Interviewer: The target is a DUF1127 domain-containing protein from Rhodobacterales.

Target sequence: MATLTQTSPIAARPGRLNRITSDMRARFTRWQTYRRTFNELQALSGRELNDLGLSRSAIRSVALDAAYGHRD

Starting antibody Fv: VH: QVQLQESGPGLVKPSETLSLTCTVSGGSISSDVWSWIRQPPGKGLEWIGYIYGSDDTEYNPSLRSRVTISVDTSKNQFSLKLSSVTAADTAVYYCARLWFGEESPPPGFDIWGQGTMVTVSS VL: DIQMTQSPSSLSASVGDRVTITCQASQDVATFLNWYQQKPGKAPKLLIYDADNLQTGVPSRFSGSGSGTDFTFTISSLQPEDIATYYCQQAMDLPLTFGLGTKVDIK

Structure prediction before any mutation:
């Protein structure tokens, strides 16, 4: 696999960028970003979540958006 | 194109280490995410863990203290070691590829070996 | 761990019947749900990924639907070669977990 530095979709909105052909490394990394973000937010206290303006019930949705994004 | 084949002993004594190898043909071991999954007789499927590259691993917490998954790139193989086995570890063991479809965020197991039965018995 | 509950555990149907299997996740898994077919003595085969996408080479009589916690797998017209056990599997969290299976037979 030689597409080393091409396009990590982590920072981009999901729409058309998610439909660009990406290698398995990029797809795996995006899924890992979701899991890492979820675990980091889940480890926060209720107070820390409130300071970020988040409820615990929103953690999964926020983690999905961070990794995969959504259409504007 | 990619094919997987499990190999290893079919009988392991209690307290010993279960050791299996999966040979990958038709593709490079370093290109994909590889997993072990087991199925006790007449029961469902249990994910054991995966490896990507040489050391990017995740294990089922239920087995984490006893399991190691590793890669041998020179042989295009990945392996499973499960220590301190008991009768509860008797199962068919599968190796499988964890596949990430285009435009689909979640992975699935799209290629499996045929499975190998491992019995833990005195 | 996210538990996956399949229903029914087994069923028998006639050739040509519509077969429906359900899968319920203990937590919201969005669309991160796959379906597998396992014939006796064989490895599982991926049929449907991401809730409703048909894997390449899988007949169009197989379909999936649902999101969140409730998912449905359908065989529109049961064929003799569809005798198997069917499993759902979530890909939202580790550990990856499977349902206990639904055994489908021809009566």
């Amino acid at each position: 696999m030689a597409t080393l530095t091409q396009t990590s979709p982590i920072a981009a909105r999901p729409g058309r960028l998610n439909r660009i052909t990406s290698d398995m490394r990029a797809r795996f990394t995006r899924w890992q970003t979701y899991r890492r973000t979820f675990n980091e937010l889940q480890a926060l206290s209720g107070r820390e979540l409130n300071d970020l303006g988040l409820s615990r019930s929103a953690i999964r949705s926020v983690a999905l958006d961070a990794a995969y994004g959504h259409r504007d | 194109q990619v094919q997987l084949q499990e190999s290893g002993p079919g009988l392991v004594k209690p307290s010993e280490t279960l050791s299996l190898t999966c040979t990958v043909s038709g593709g490079s071991i370093s290109s994909d995410v590889w997993s072990w999954i087991r199925q006790p007789p007449g029961k469902g499927l249990e994910w054991i863990g995966y490896i990507y590259g040489s050391d990017d691993t995740e294990y089922n917490p239920s087995l984490r203290s006893r399991v190691t998954i590793s890669v041998d790139t020179s042989k295009n193989q990945f392996s499973l070691k499960l220590s301190s086995v008991t009768a509860a570890d008797t199962a068919v063991y599968y190796c499988a590829r964890l596949w990430f479809g285009e435009e689909s965020p979640p992975p699935g197991f799209d290629i499996w070996g045929q499975g190998t039965m491992v019995t833990v018995s005195s | 761990d996210i538990q996956m509950t399949q229903s029914p555990s087994s069923l028998s149907a006639s050739v040509g019947d519509r077969v429906t299997i359900t899968c319920q996740a203990s937590q919201d898994v969005a669309t991160f749900l796959n379906w597998y077919q396992q014939k006796p003595g064989k490895a599982p085969k991926l049929l449907i990924y991401d809730a409703d996408n048909l894997q390449t080479g899988v007949p169009s009589r197989f379909s999936g639907s649902g999101s969140g916690t409730d998912f449905t797998f359908t065989i529109s017209s049961l064929q003799p070669e569809d005798i198997a056990t069917y499993y759902c599997q979530q890909a939202m969290d580790l550990p990856l977990t499977f349902g206990l299976g639904t055994k489908v037979d021809i009566k």

Designer: All the structures and changes in binding discussed here come from prediction, not measurement.

Interviewer: The first mutant combines H:Tyr52Arg and L:Asp93Pro. H: and L: mark the heavy and light chains, each numbered sequentially, and target residues have no prefix. How does it fare?

Designer: It scores about level with the start, which remains the working design. In CDR-H2, H:Tyr52 lies against Arg25 and Phe28. Arginine keeps the Phe28 contact but brings a positive charge near Arg25, with no evident net cost. Position 93 in CDR-L3 only grazes the target with either side chain.

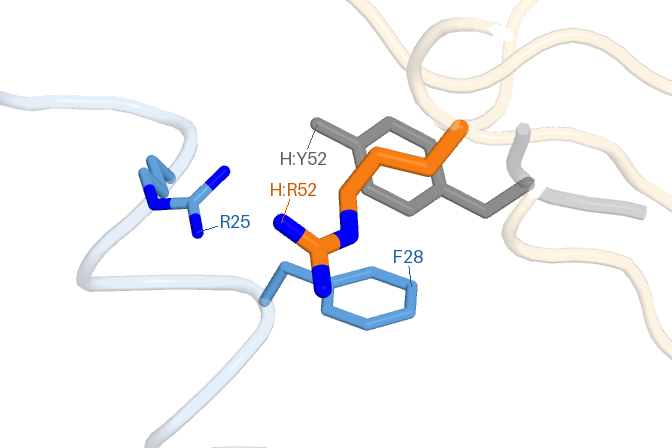
H:Tyr52Arg beside Arg25 and Phe28, with the old side chain gray, the new one orange and target residues blue. The close-ups each come from a single predicted structure, whose polar contacts are dashed; the description keeps to bonds found in a majority of the models.

Interviewer: What about H:Asp56Asn, H:Phe100Leu and L:Ala91Leu together?

Designer: That mutant is predicted to bind worse. H:Phe100, in CDR-H3, nestles among Met24, Arg27, Phe28 and Trp31, and the smaller leucine no longer reaches Trp31. H:Asn56 loses the aspartate's contact with Phe28, while L:Leu91 keeps a backbone hydrogen bond to Trp31. The pose shifts and new contacts form, but lost aromatic packing may outweigh them.

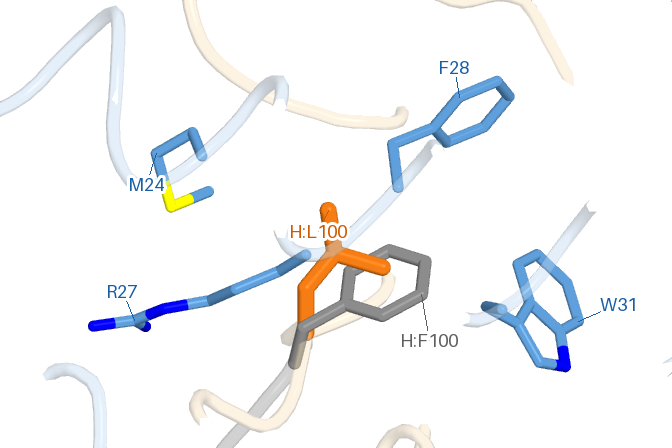
H:Phe100Leu with Met24, Arg27, Phe28 and Trp31, the old binder overlaid on the new pose.

Interviewer: And H:Glu102Pro on its own?

Designer: Predicted binding is essentially unchanged. This CDR-H3 glutamate only brushes Arg19, Thr21 and Arg27, and proline only brushes Ile20, so little is lost or gained.

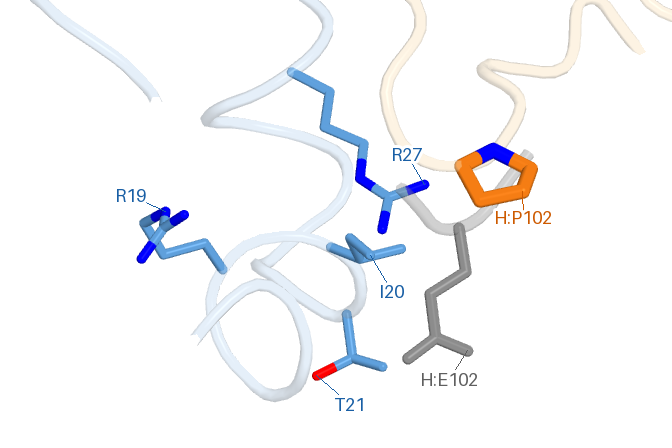
H:Glu102Pro near Arg19, Ile20, Thr21 and Arg27.

Interviewer: How does H:Tyr52Lys with H:Pro105Ile do?

Designer: It performs about the same in silico. Like arginine, lysine stays against Phe28 while putting a like charge near Arg25. In CDR-H3, isoleucine gives up the proline's contact with Tyr68, but H:Glu103 gains a salt bridge to Arg30, which may compensate.

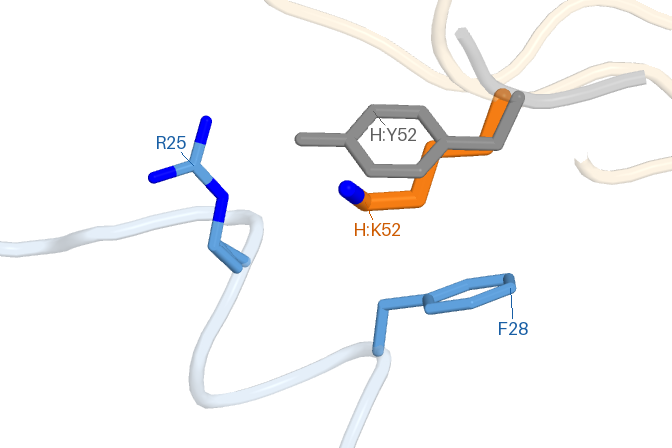
H:Tyr52Lys beside Arg25 and Phe28.

Interviewer: What does H:Phe100Asp do?

Designer: It is expected to make a weaker binder. Aspartate forms a salt bridge with Arg27, but the ring's packing against Met24, Arg27, Phe28 and Trp31 disappears and the pose moves. I infer that covering this largely hydrophobic patch matters more than pairing with its arginine.

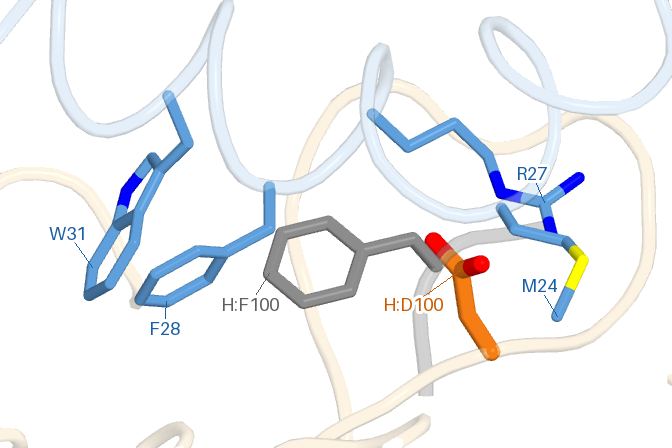
H:Phe100Asp with Met24, Arg27, Phe28 and Trp31.

Interviewer: Suppose H:Tyr50Asn, H:Leu98Asn and H:Phe100Asn come together.

Designer: The mutant scores far below the working design. Its placement on the target is too uncertain to read new contacts from. Originally, H:Tyr50 in CDR-H2 and H:Phe100 both press against Phe28 and Trp31, with H:Leu98 at the edge of Trp31. Small polar side chains probably strip away that shared nonpolar surface.

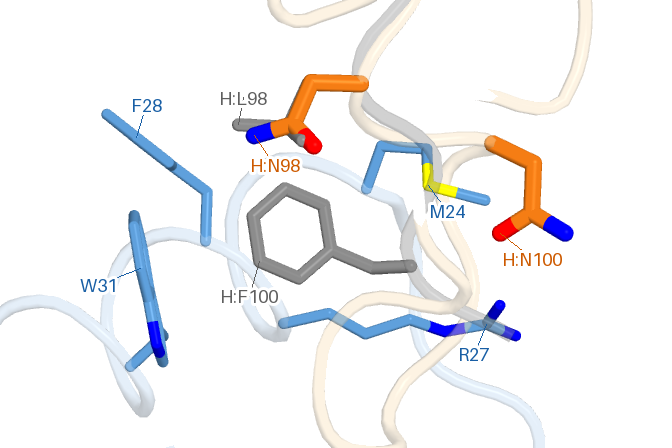
H:Phe100Asn and H:Leu98Asn with Met24, Arg27, Phe28 and Trp31, the mutant overlaid on the earlier pose.

Interviewer: What happens with H:Tyr52Phe plus H:Glu102Pro?

Designer: This pair outperforms the start in silico and becomes the working design. Without the hydroxyl, the ring at H:52 contacts Met24 as well as Arg25 and Phe28. The pose adjusts, and salt bridges appear from H:Asp56 to Arg25 and from L:Asp93 to Arg35. H:Pro102 hardly touches the target and was neutral alone, which points toward the phenylalanine, though the two could cooperate.

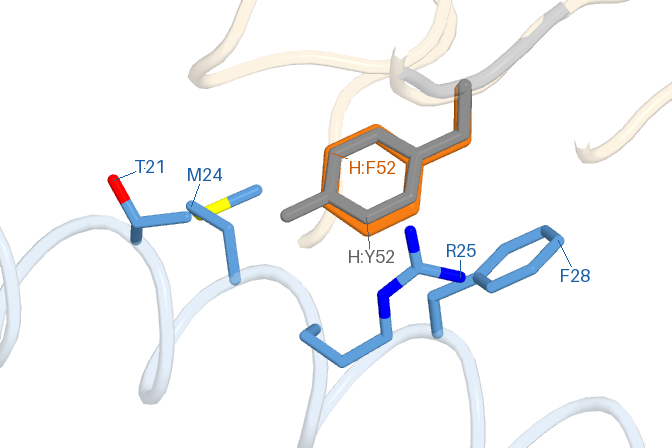
H:Tyr52Phe with Thr21, Met24, Arg25 and Phe28, the old binder overlaid on the new pose.

Interviewer: Next is H:Asp32Tyr, in CDR-H1.

Designer: It is predicted to bind better, so it is carried forward. Aspartate scarcely reaches Met24, whereas tyrosine lies against both Ile20 and Met24. An aromatic ring plausibly suits these nonpolar side chains better than a short, charged group does. H:Trp99 also gains contact with Met24, H:Pro102 with Arg27 and L:Ala30 with Phe38, although H:Leu98 slips off Trp31.

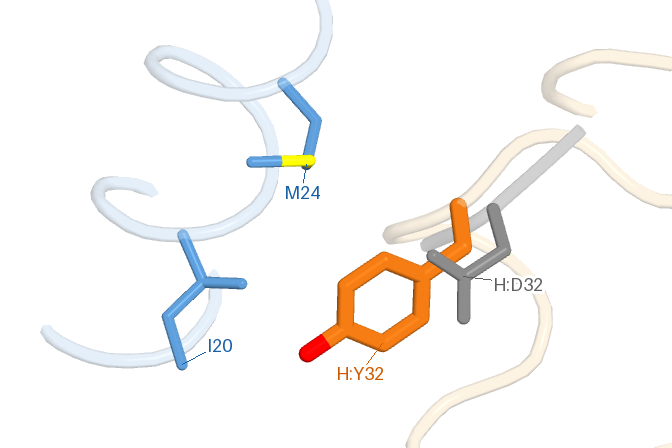
H:Asp32Tyr beside Ile20 and Met24.

Interviewer: Over in CDR-L1, what about L:Phe32Met?

Designer: It scores on a par with the working design and is not kept. In the current pose, the phenylalanine rests against Trp31 and Tyr34, and methionine does likewise. A flexible hydrophobic side chain seems able to stand in for the ring.

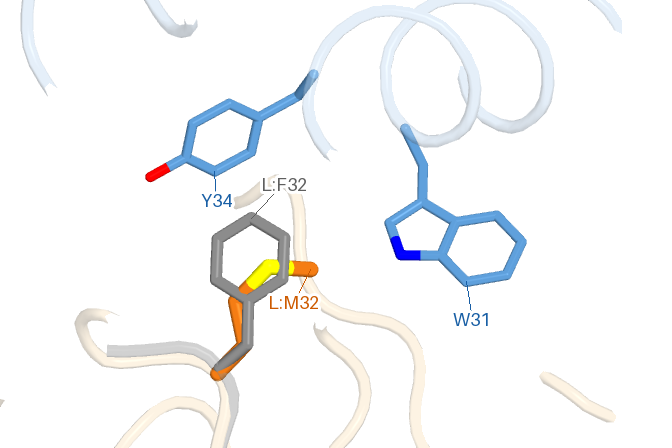
L:Phe32Met beside Trp31 and Tyr34.

Interviewer: And the combination of H:Phe52Pro, H:Pro106Leu and L:Asp28Tyr?

Designer: That is expected to be a much weaker binder. Proline at H:52 keeps Phe28 but loses Met24 and Arg25, and H:Asp56 lets go of Arg25 and Phe28. In CDR-L1, tyrosine still contacts Phe38 and Arg60, but gives up the aspartate's salt bridge to Arg60 and hydrogen bond to Gln42. H:106 stays peripheral. Damage on both chains may add up.

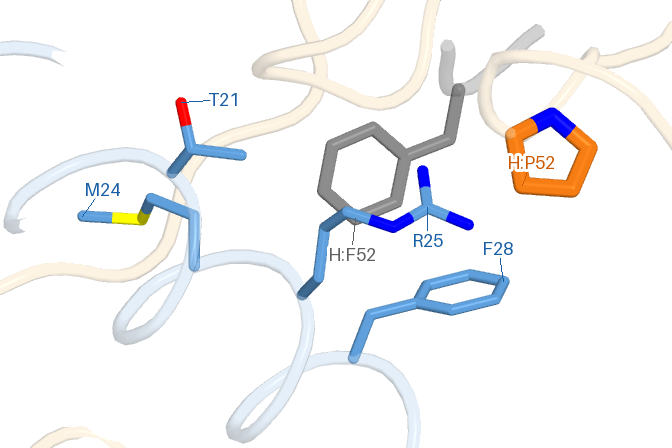
H:Phe52Pro with Thr21, Met24, Arg25 and Phe28.

Interviewer: How about H:Tyr32Trp, H:Phe100Tyr and L:Gln27His?

Designer: The mutant underperforms by a wide margin in silico. Tryptophan holds Met24 but misses Ile20, and tyrosine at H:100 loses Trp31. The supporting contacts of H:Trp99 and H:Pro102 vanish too, while L:27 hardly engages the target either way. Being aromatic is apparently not enough, though I cannot say which substitution costs most.

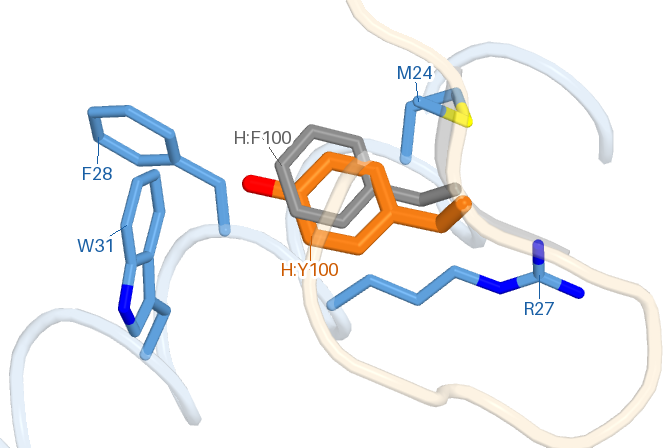
H:Phe100Tyr with Met24, Arg27, Phe28 and Trp31, the old binder overlaid on the new pose.

Interviewer: What is the result for H:Phe100Met with L:Asp93Phe?

Designer: They are predicted to bind about as well as the working design, which stays. Methionine preserves the packing on Arg27, Phe28 and Trp31 and the backbone hydrogen bond to Arg27. Reaching Trp31 may be what counts, since leucine, aspartate and tyrosine all fail to. L:Phe93 trades the Arg35 salt bridge for contact with Phe38 and Asn39.

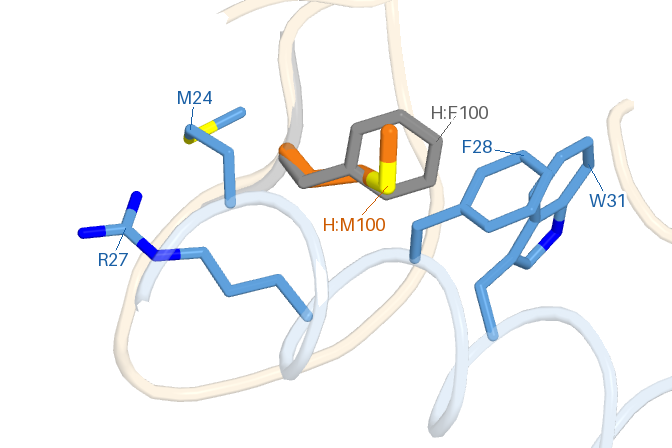
H:Phe100Met with Met24, Arg27, Phe28 and Trp31.

Interviewer: Does H:Ser30Thr change anything?

Designer: It scores much the same. Both side chains only skim Thr21 from CDR-H1, so the extra methyl group has little to act on.

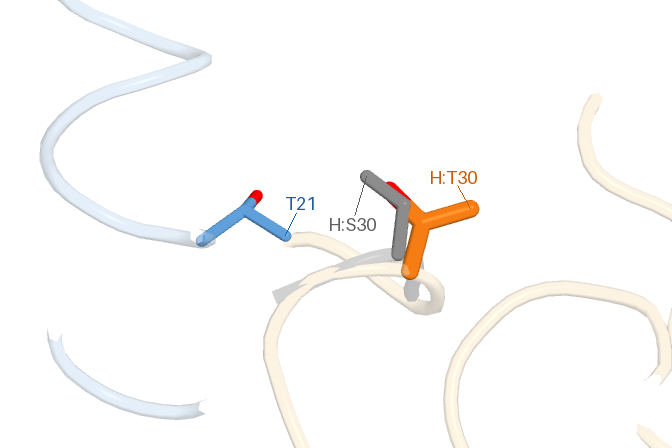
H:Ser30Thr near Thr21.

Interviewer: Then H:Phe52Asn and H:Asp56Leu, both in CDR-H2?

Designer: Together they score below the working design. Asparagine makes only glancing contact with Arg25 and Phe28, and none with Met24. Leucine keeps H:56 against Phe28 but cannot form the Arg25 salt bridge. Either loss could be responsible, and several contacts in other loops fall away too.

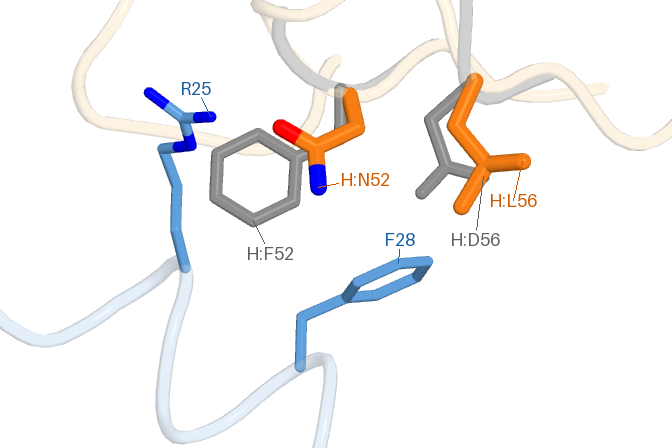
H:Phe52Asn and H:Asp56Leu with Arg25 and Phe28, the old binder overlaid on the new pose.

Interviewer: And H:Phe52Gln alone?

Designer: The prediction is worse binding. Glutamine retains only Phe28, and as the pose shifts, H:Asp56 loses Arg25 and Phe28, and H:Ser31 loses its hydrogen bond to Thr21. A few contacts form elsewhere, but this single substitution suggests that the phenylalanine both supplies packing and helps seat its neighbors.

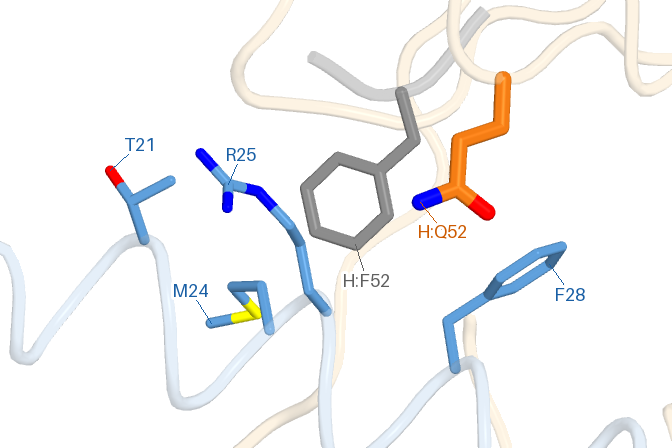
H:Phe52Gln with Thr21, Met24, Arg25 and Phe28.

Interviewer: What do H:Gly53Leu and L:Asp93Asn give?

Designer: A mutant that underperforms in silico. Leucine adds bulk to CDR-H2 with only marginal contact to Thr21 and Arg25. Asparagine swaps the Arg35 salt bridge for a hydrogen bond to Asn39. Meanwhile, H:Tyr50 loses a hydrogen bond to Gln32, L:Met92 loses one to Asn39, and H:Trp99 leaves Met24. The loop may need glycine's flexibility, but the contacts don't settle that.

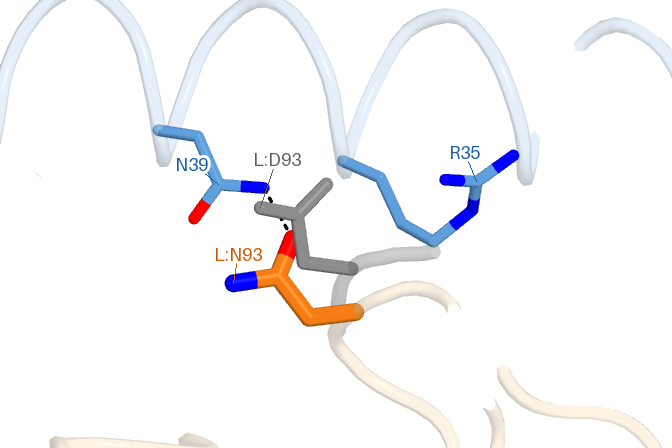
L:Asp93Asn beside Arg35 and Asn39.

Interviewer: How does L:Asp93Asn fare alongside H:Phe52Met and L:Ala91Leu?

Designer: That mutant is expected to bind comparably, so the working design stands. Methionine covers Arg25 and Phe28, though not Met24. L:Leu91 retains the backbone bond to Trp31, and H:Leu98 regains contact with that ring. L:Asn93 again bonds to Asn39, and the Gln32 bond and H:Trp99 contact are again lost. Gains and losses may balance.

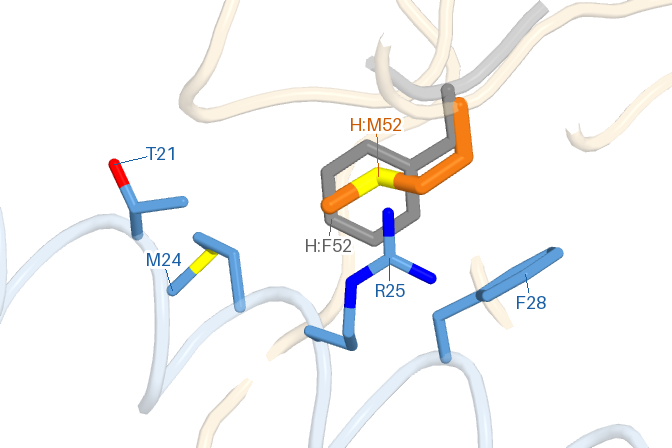
H:Phe52Met with Thr21, Met24, Arg25 and Phe28.

Interviewer: What about H:Ser104Thr, L:Ala91Leu and L:Asp93Thr?

Designer: This mutant scores above the working design and replaces it. L:Thr93 exchanges the Arg35 salt bridge for a hydrogen bond to Asn39, this time with the Gln32 bond and H:Trp99 contact intact. L:Leu91 keeps its backbone bond to Trp31, and H:Leu98 again closes on that ring. In CDR-H3, H:104 only brushes Tyr68 before and after. Fuller packing around Trp31 may help, but no single substitution can claim the gain.

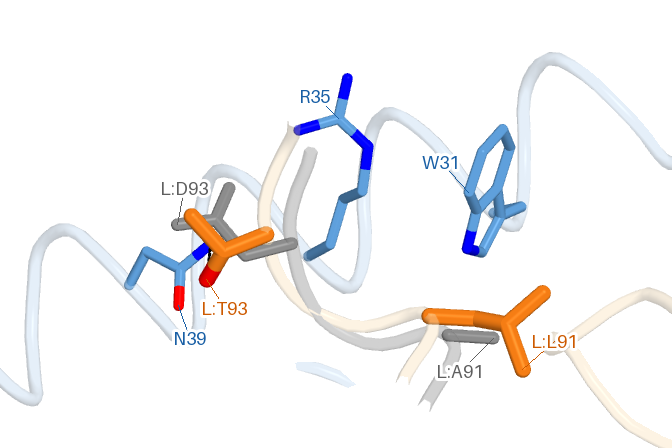
L:Asp93Thr and L:Ala91Leu with Trp31, Arg35 and Asn39.

Interviewer: Which design comes out best overall?

Designer: That last one, which is predicted to bind far better than the start, with a confidently modelled interface. It carries H:Asp32Tyr, H:Tyr52Phe, H:Glu102Pro, H:Ser104Thr, L:Ala91Leu and L:Asp93Thr.

Final sequence: VH: QVQLQESGPGLVKPSETLSLTCTVSGGSISSYVWSWIRQPPGKGLEWIGYIFGSDDTEYNPSLRSRVTISVDTSKNQFSLKLSSVTAADTAVYYCARLWFGPETPPPGFDIWGQGTMVTVSS VL: DIQMTQSPSSLSASVGDRVTITCQASQDVATFLNWYQQKPGKAPKLLIYDADNLQTGVPSRFSGSGSGTDFTFTISSLQPEDIATYYCQQLMTLPLTFGLGTKVDIK

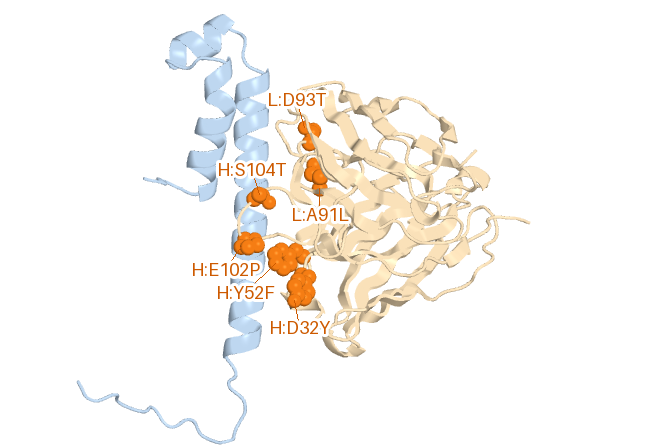
The final complex, with the target pale blue, the binder pale orange and side chains that differ from the start as orange spheres.

Interviewer: So what does this target want from a binder?

Designer: The predictions favor hydrophobic cover along its helical surface, centered on Phe28 and Trp31. H:Tyr50 and H:Phe100 contact both, with H:Leu98, H:Pro107, L:Phe32 and L:Leu96 also surrounding Trp31. Methionine appears tolerable at H:100 and L:32. Phenylalanine at H:52 extends the cover to Met24, and tyrosine at H:32 carries it on to Ile20.

Around that core, the favored design pairs H:Asp56 with Arg25 and L:Asp28 with Arg60. L:93 is more permissive, and the best design has a threonine there bonding to Asn39.

The predictions argue against small polar or acidic residues at H:100, even when they offer a salt bridge, and against glutamine in place of H:Phe52. Proline or asparagine at H:52, tryptophan at H:32 and leucine or tyrosine at H:100 also warrant caution, although each appears only alongside other substitutions. At the rim, a substitution seems to achieve little by itself unless it creates real contact.